# Designing a minibinder against Leptospira YigI

The target, the medium/long-chain acyl-CoA thioesterase YigI from Leptospira: MSVSESVTQAWSDMNKMADKMFKEYGLSLELPPKSFQEMKAEFVEFEPPKRLVVRIPYDSRFTNPVGIFQGGMLCTALDNTFGPLSYLAAKRPCVTTDLSTQFFRTFSPKDEYVLIEAKVVSKSPAMMTMQAEVKNPKNKLVAISTTSVLILQESMLKRMTSKQEQED

The starting design, an 84-residue minibinder: GKDITLDDLEDLAKKVMKIAKKKEKKADKKGDKKGAKKLRQLQKQLSYLSRLIKEFKKSGSNSPAAKIVILMFLIILLDMLKKL

Here is the predicted structure of the unmutated complex.
């Protein structure tokens, strides 16, 4: 088996395990989220547990009427970057409680892609704050974002899985 | 039809480590020093994941939370490995 075929098989094995786990626990989660996949986002650099870089290619499906990548879709991409980083930093699933983003430059077709660099700023047992910069290939700042997440406690996760498994 | 265990996830992580090592050898043979360096970094991240899994097993944390975190880790590493 070639190295490329081995990578494809490892993805298949992981997806089968994930599907079994989600059915077993009654979770309706998909990892990575459909929106991450739809944007063709890519994990580029990872410095666990505190830094993650994601690449977002330009895509005309996600633009405003004049062909500029929509700010709201960039916020979705930012949330999809903060999410994985938060899970790894907290060693637990997290949920977003706020997301604040300022835009400084457009993301246009000529840029081809942007890089989202997300970092953990502070962490407590219950909450985490992260920040990200969005830059184009010329290293110019497109956006700055800040988010806070609630770190799910064992009791909260247990209640979510138990309630989803109860049927009648 | 068995529940997925931390051992199952650790076995998958070990398979991914073997793939990363094979890719590194191939990159070295091609003279792709940059790719080989990135693959060595990815192997360090897989080692970190292996230690995390052992930490969860030692603490008895066979919870859905632990497994979700490990899956997210594997997703990131496999996505990066695919590109290298």
């Amino acid at each position: 088996m070639s190295v490329s075929e081995s990578v494809t098989q490892a993805w298949s094995d992981m997806n089968k395990m994930a599907d079994k786990m989600f059915k077993e626990y009654g979770l309706s989660l998909e990892l990575p989220p459909k929106s991450f996949q739809e944007m063709k986002a890519e994990f580029v650099e990872f410095e666990p547990p505190k830094r993650l870089v994601v690449r977002i290619p330009y895509d005309s499906r996600f633009t405003n009427p004049v062909g500029i990548f929509q700010g709201g879709m960039l916020c979705t991409a930012l949330d999809n970057t903060f999410g994985p980083l938060s899970y790894l930093a907290a060693k637990r699933p997290c949920v977003t409680t706020d997301l604040s983003t300022q835009f400084f430059r457009t993301f246009s077709p000529k840029d081809e892609y942007v890089l989202i660099e997300a970092k953990v700023v502070s962490k407590s047992p219950a909450m985490m704050t992260m920040q990200a910069e969005v830059k184009n290939p010329k290293n110019k700042l497109v956006a700055i974002s800040t988010t806070s997440v609630l770190i799910l406690q064992e009791s909260m996760l247990k209640r979510m899985t138990s309630k989803q498994e109860q049927e009648d | 039809g068995k529940d997925i265990t931390l051992d199952d996830l650790e076995d998958l992580a070990k398979k991914v480590m073997k793939i990363a090592k094979k890719k590194e050898k191939k990159a070295d043979k091609k003279g792709d020093k940059k790719g080989a360096k990135k693959l060595r970094q990815l192997q360090k991240q897989l080692s970190y994941l292996s230690r995390l899994i052992k930490e969860f097993k030692k603490s008895g944390s066979n919870s859905p939370a632990a497994k979700i975190v490990i899956l997210m880790f594997l997703i990131i590493l496999l996505d990066m490995l695919k590109k290298l």

The site combined the target's N-terminal helices, a strand around Phe43 and Phe46, and the stretch from Pro84 to Pro93. The binder's third helix lay across it, flanked by the other two. All structures and binding effects here were computed, not measured. Each candidate was made from and compared with the best design so far, and changes were kept only where stated.

## The flanking helices

The first candidate, I19D, changed a binder isoleucine that rested on target Ser6 and Val7. It ranked far lower, and no reliable binding pose emerged. A charged carboxylate probably suited this small, partly nonpolar patch poorly.

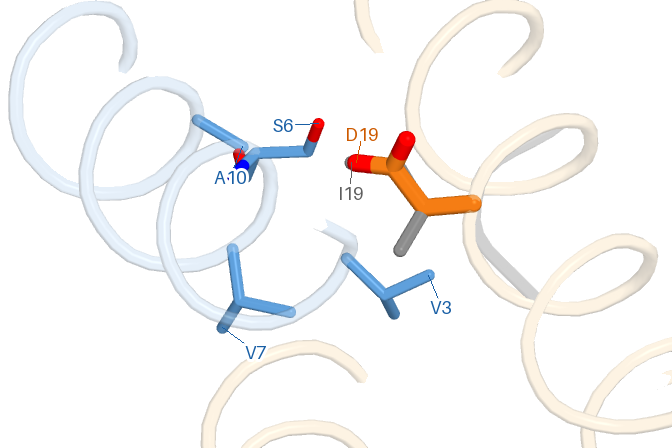
I19D overlaid on the earlier pose, with the old side chain gray, the new one orange and target Val3, Ser6, Val7 and Ala10 blue. Throughout, dashed lines are the polar contacts of just the one model drawn; the discussion ignores those that don't recur across predictions.

I19V/L52M shortened the same isoleucine and replaced a leucine lying against target Lys91. The modelled interaction got weaker. Both new residues kept their partners, but binder Leu81 lost target Val7. Looser packing there was possible, though neither change was tested alone.

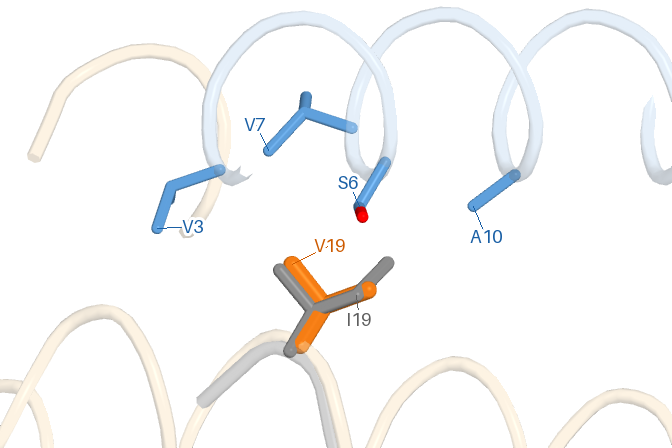
I19V beside target Val3, Ser6, Val7 and Ala10.

E55D shortened a glutamate that formed a salt bridge with target Lys91. The rank held level. The aspartate found no lasting partner, suggesting that the bridge contributed little.

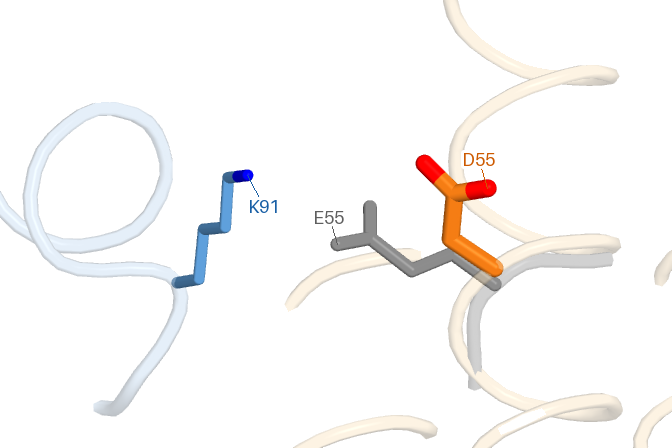
E55D beside target Lys91.

## The third helix and the aromatic patch

I76M replaced an isoleucine nestled among target Phe43, Phe46 and Leu52. It was expected to reduce affinity sharply. Methionine kept those partners and added Leu88, while binder Phe73 lost target Pro48. The pocket may have favored isoleucine's compact, branched shape over extra reach.

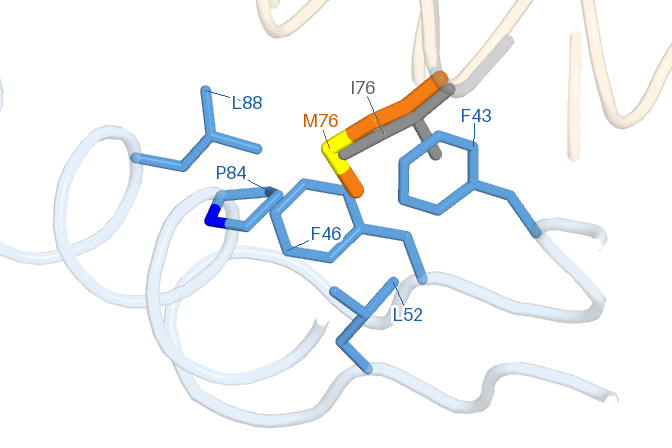
I76M among target Phe43, Phe46, Leu52, Pro84 and Leu88.

F73P removed a ring that covered target Phe46, Pro48 and Leu88. This was predicted to destabilize the complex severely, leaving no dependable pose. Proline likely both emptied a hydrophobic space and disrupted the helix.

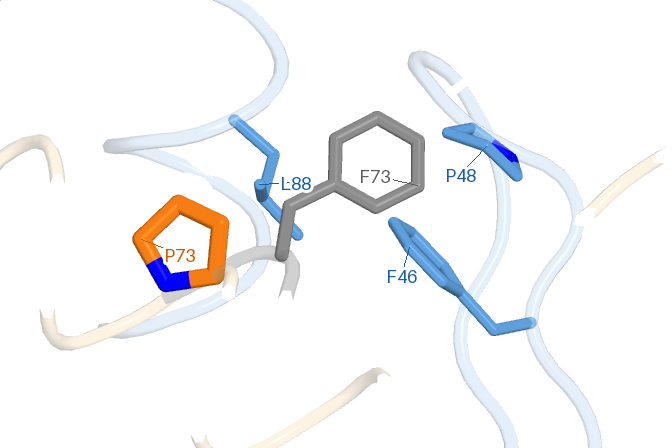
F73P near target Phe46, Pro48 and Leu88.

E55D/N62L/F73K/I75V revisited binder Glu55 and Phe73, and also changed Asn62, which grazed target Tyr25, and Ile75, which touched target Met14, Leu31 and Pro32. The candidate ranked far lower and could not be placed with confidence. Burying lysine where the ring had been was a plausible cause, but only E55D had been tested separately.

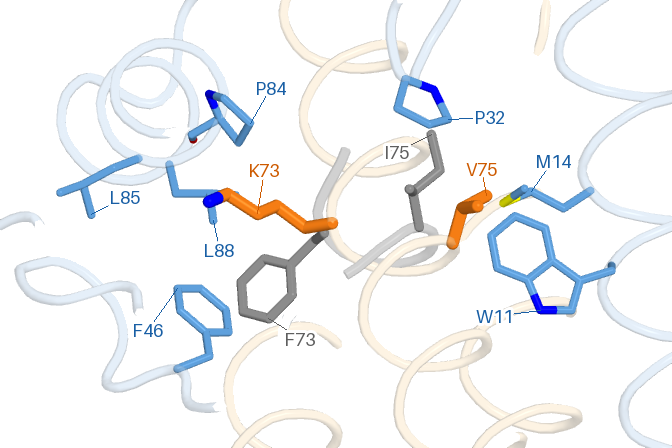
I75V and F73K overlaid on the earlier pose, near target Trp11, Met14, Pro32, Phe46, Pro84 and Leu88.

## Along the third helix and the N-terminal loop

P64L replaced a proline at the start of the third helix, against target Tyr25. The modelled interaction got stronger, and the change was kept. Leucine reached target Met21, Tyr25, Leu27 and Leu157. Either this broader packing or relief from proline's backbone constraint could have helped.

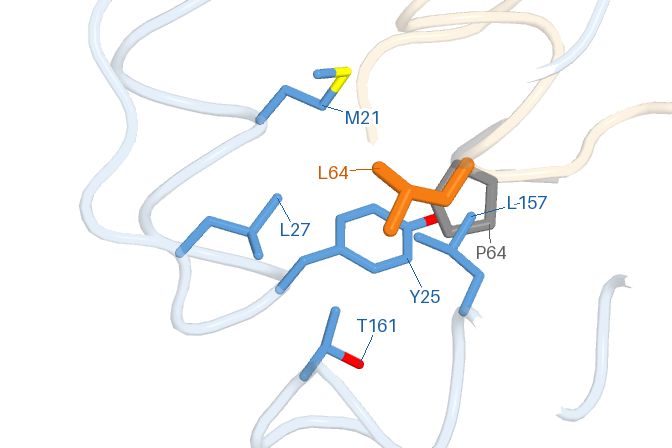
P64L among target Met21, Tyr25, Leu27, Leu157 and Thr161.

K82R exchanged a lysine that only brushed target Val7 and Trp11. Predicted affinity was essentially unchanged. Arginine lay more fully against both, while binder Lys67 lost its hydrogen bond to target Tyr25, so the effects may have cancelled.

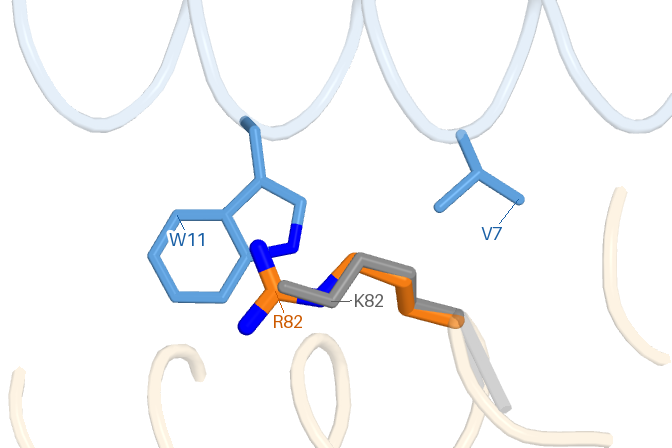
K82R beside target Val7 and Trp11.

D3S/I75W changed an aspartate close to the like-charged target Glu24, along with the isoleucine touching target Met14, Leu31 and Pro32. The pair was expected to enhance affinity and was carried forward. Serine hydrogen-bonded to Glu24. Tryptophan kept the old partners and added target Trp11, Pro33, Phe36, Phe43 and Pro84. Reduced repulsion and a better-filled pocket were both plausible, and their shares were unresolved.

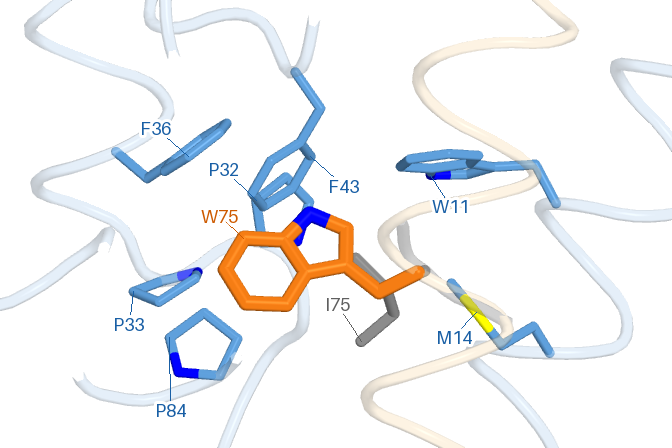
I75W among target Trp11, Met14, Pro32, Pro33, Phe36, Phe43 and Pro84.

I4V/A65G trimmed an isoleucine on target Met17 and Lys20 and an alanine on target Pro93. The candidate ranked about the same. Valine added target Met21, while glycine only skimmed Pro93, Glu154 and Leu157. These edge positions seemed tolerant of smaller residues.

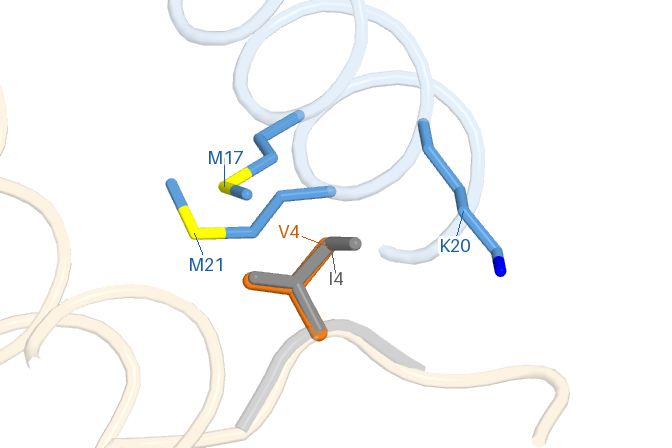
I4V beside target Met17, Lys20 and Met21.

## The target's N-terminal helices and strand edge

K15P removed a lysine that formed a salt bridge with target Asp13. The modelled interaction held steady. Proline made no persistent contact, so this bridge also appeared dispensable. The contacts did not explain why a helical proline was tolerated.

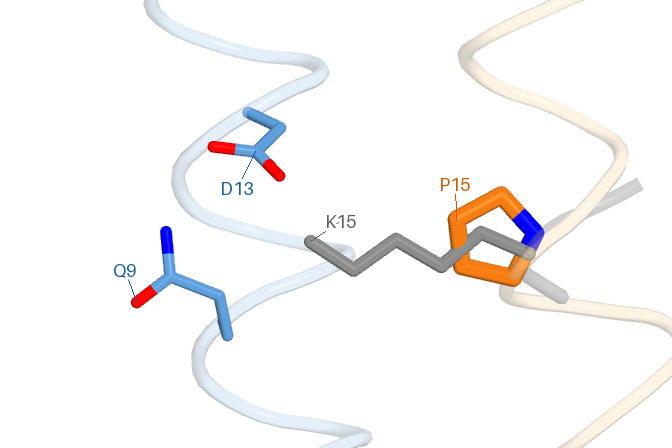
K15P near target Gln9 and Asp13.

L12Y/I76F/L78V/M80L altered four packing residues. Binder Leu12 touched target Ala10, Asp13, Met14 and Met17; Ile76 touched Phe43, Phe46 and Leu52; Leu78 touched Ala10, Trp11 and Met14; and Met80 touched Phe43, Glu45 and Phe46. A large predicted loss of affinity followed. Tyrosine added a hydrogen bond to the Ala10 backbone, but phenylalanine traded Phe46 and Leu52 for Phe36, valine kept only Trp11, and the new leucine disengaged. The combined loss of packing probably outweighed the bond.

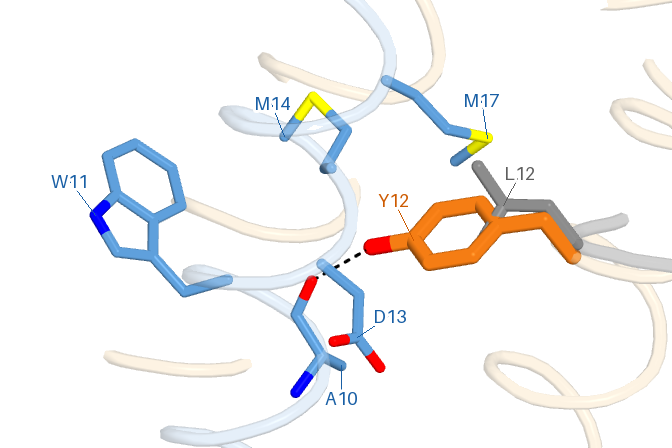
L12Y beside target Ala10, Trp11, Asp13, Met14 and Met17.

Q45W replaced a glutamine that hydrogen-bonded to the backbone of target Phe46 and lay against that residue and Pro48. It was predicted to destabilize the complex. Tryptophan retained the bond and Pro48, but its packing shifted from Phe46 to Glu47. The bulky ring may have fitted this edge less well.

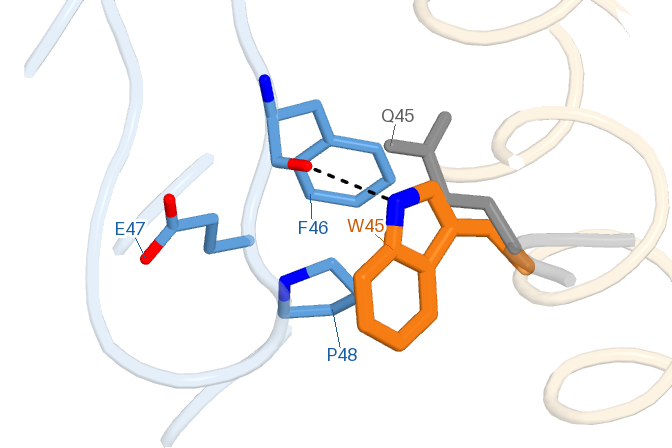
Q45W beside target Phe46, Glu47 and Pro48.

I4V/K26E/A65G/K82E repeated the trims beside target Met17, Lys20 and Pro93 and reversed two charges: binder Lys26 rested on target Val3, and Lys82 grazed Val7. The candidate ranked higher, and all four changes were kept. Glu82 packed against Val7 and hydrogen-bonded to target Trp11, Glu26 hardly reached Val3, and binder Ser63 gained a hydrogen bond to target Glu154. The trims had been neutral as a pair, which pointed to the glutamates or the combination without singling out one change.

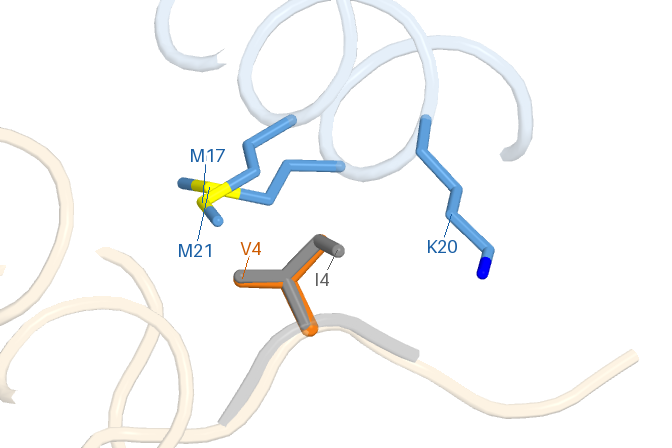
I4V with target Met17, Lys20 and Met21.

L12F enlarged a leucine lying on target Ala10, Met14 and Met17. Predicted affinity stayed level. The ring added target Asp13, while binder Asp8 lost Met17 and Ile19 lost Val7, suggesting that the extra bulk merely redistributed contacts.

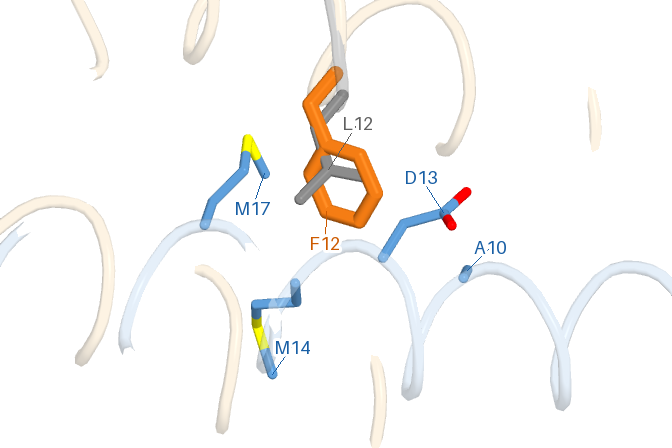
L12F beside target Ala10, Asp13, Met14 and Met17.

## The sides of the third helix

I68V/L74K shortened an isoleucine set among target Phe22, Tyr87 and Pro93 and put a charge in place of a leucine that brushed target Met14. The modelled interaction got much weaker, with no convincing pose. A cavity at binder position 68, a partly buried charge at 74, or both could have been responsible.

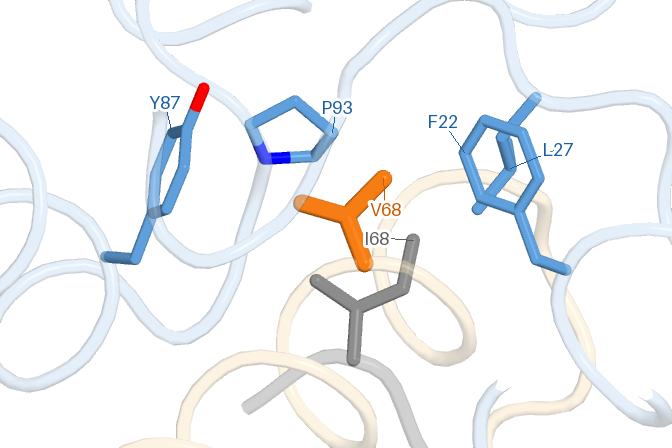
I68V near target Phe22, Leu27, Tyr87 and Pro93.

L64E/L74F changed the leucine on target Tyr25 and Leu157 and the one grazing target Met14. The rank barely moved. Glutamate only skimmed target Met21 and Tyr25, whereas phenylalanine settled onto Met14. A gain may have offset a loss, or position 64 may not have needed a hydrophobic residue.

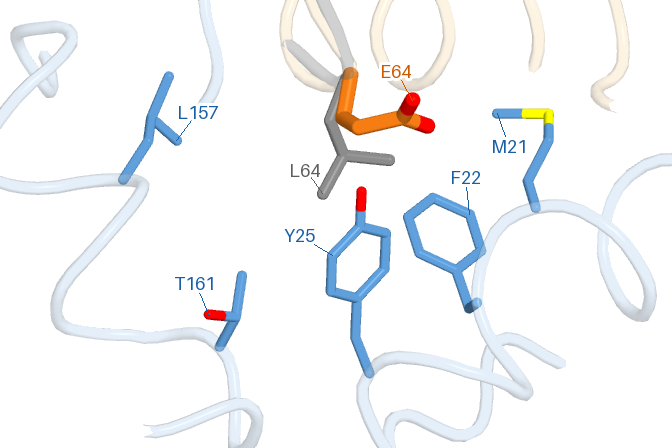
L64E near target Met21, Phe22, Tyr25, Leu157 and Thr161.

L77M replaced a leucine against target Phe46. No clear change in affinity was predicted. Methionine kept that contact while binder Met80 lost it, and either hydrophobic side chain seemed adequate.

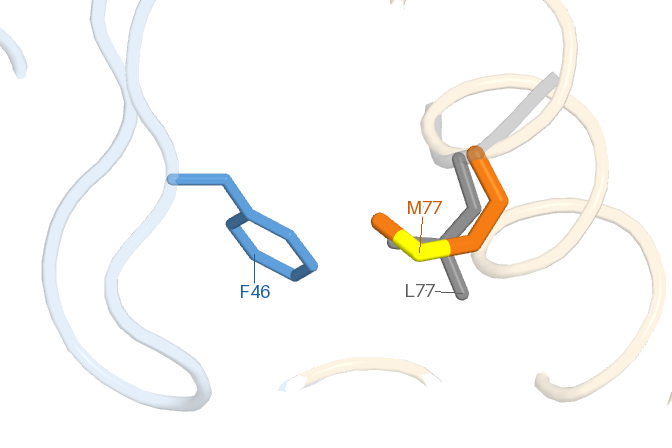
L77M beside target Phe46.

## What the target wants from a binder

The best design carried D3S/I4V/K26E/P64L/A65G/I75W/K82E and ranked far higher than the start, with a confidently predicted interface.

Its sequence: GKSVTLDDLEDLAKKVMKIAKKKEKEADKKGDKKGAKKLRQLQKQLSYLSRLIKEFKKSGSNSLGAKIVILMFLWILLDMLEKL

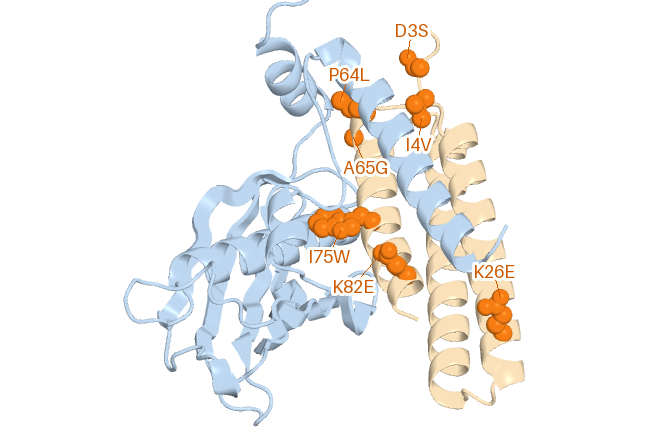
The final complex, with the target pale blue, the binder pale orange and side chains that differ from the start as orange spheres.

The predictions favored a closely fitted hydrophobic face on the binder's third helix. The clearest evidence supported Phe73 over target Phe46, Pro48 and Leu88, and branched Ile76 among target Phe43, Phe46 and Leu52. Binder Trp75 filled the broad pocket between target Trp11 and Pro84, and Ile68, Leu78 and Met80 extended the face, though all four were tested only in combinations.

At the edges, the models preferred binder Ile19 to aspartate against target Val7, Gln45 to tryptophan beside the target strand, and Leu64 to proline near target Tyr25. Binder Ser3 and Glu82, hydrogen-bonded to target Glu24 and Trp11, belonged to favorable combinations. The salt bridges from binder positions 15 and 55 appeared optional, and positions 12 and 77 accepted another hydrophobic residue.

The predictions argued against proline at binder position 73, reshaping Ile76 and placing a charge at 19. With less certainty, they also discouraged lysine at 73 or 74 and smaller side chains at 19, 68 or 78. Extra contacts alone did not reliably improve predicted affinity.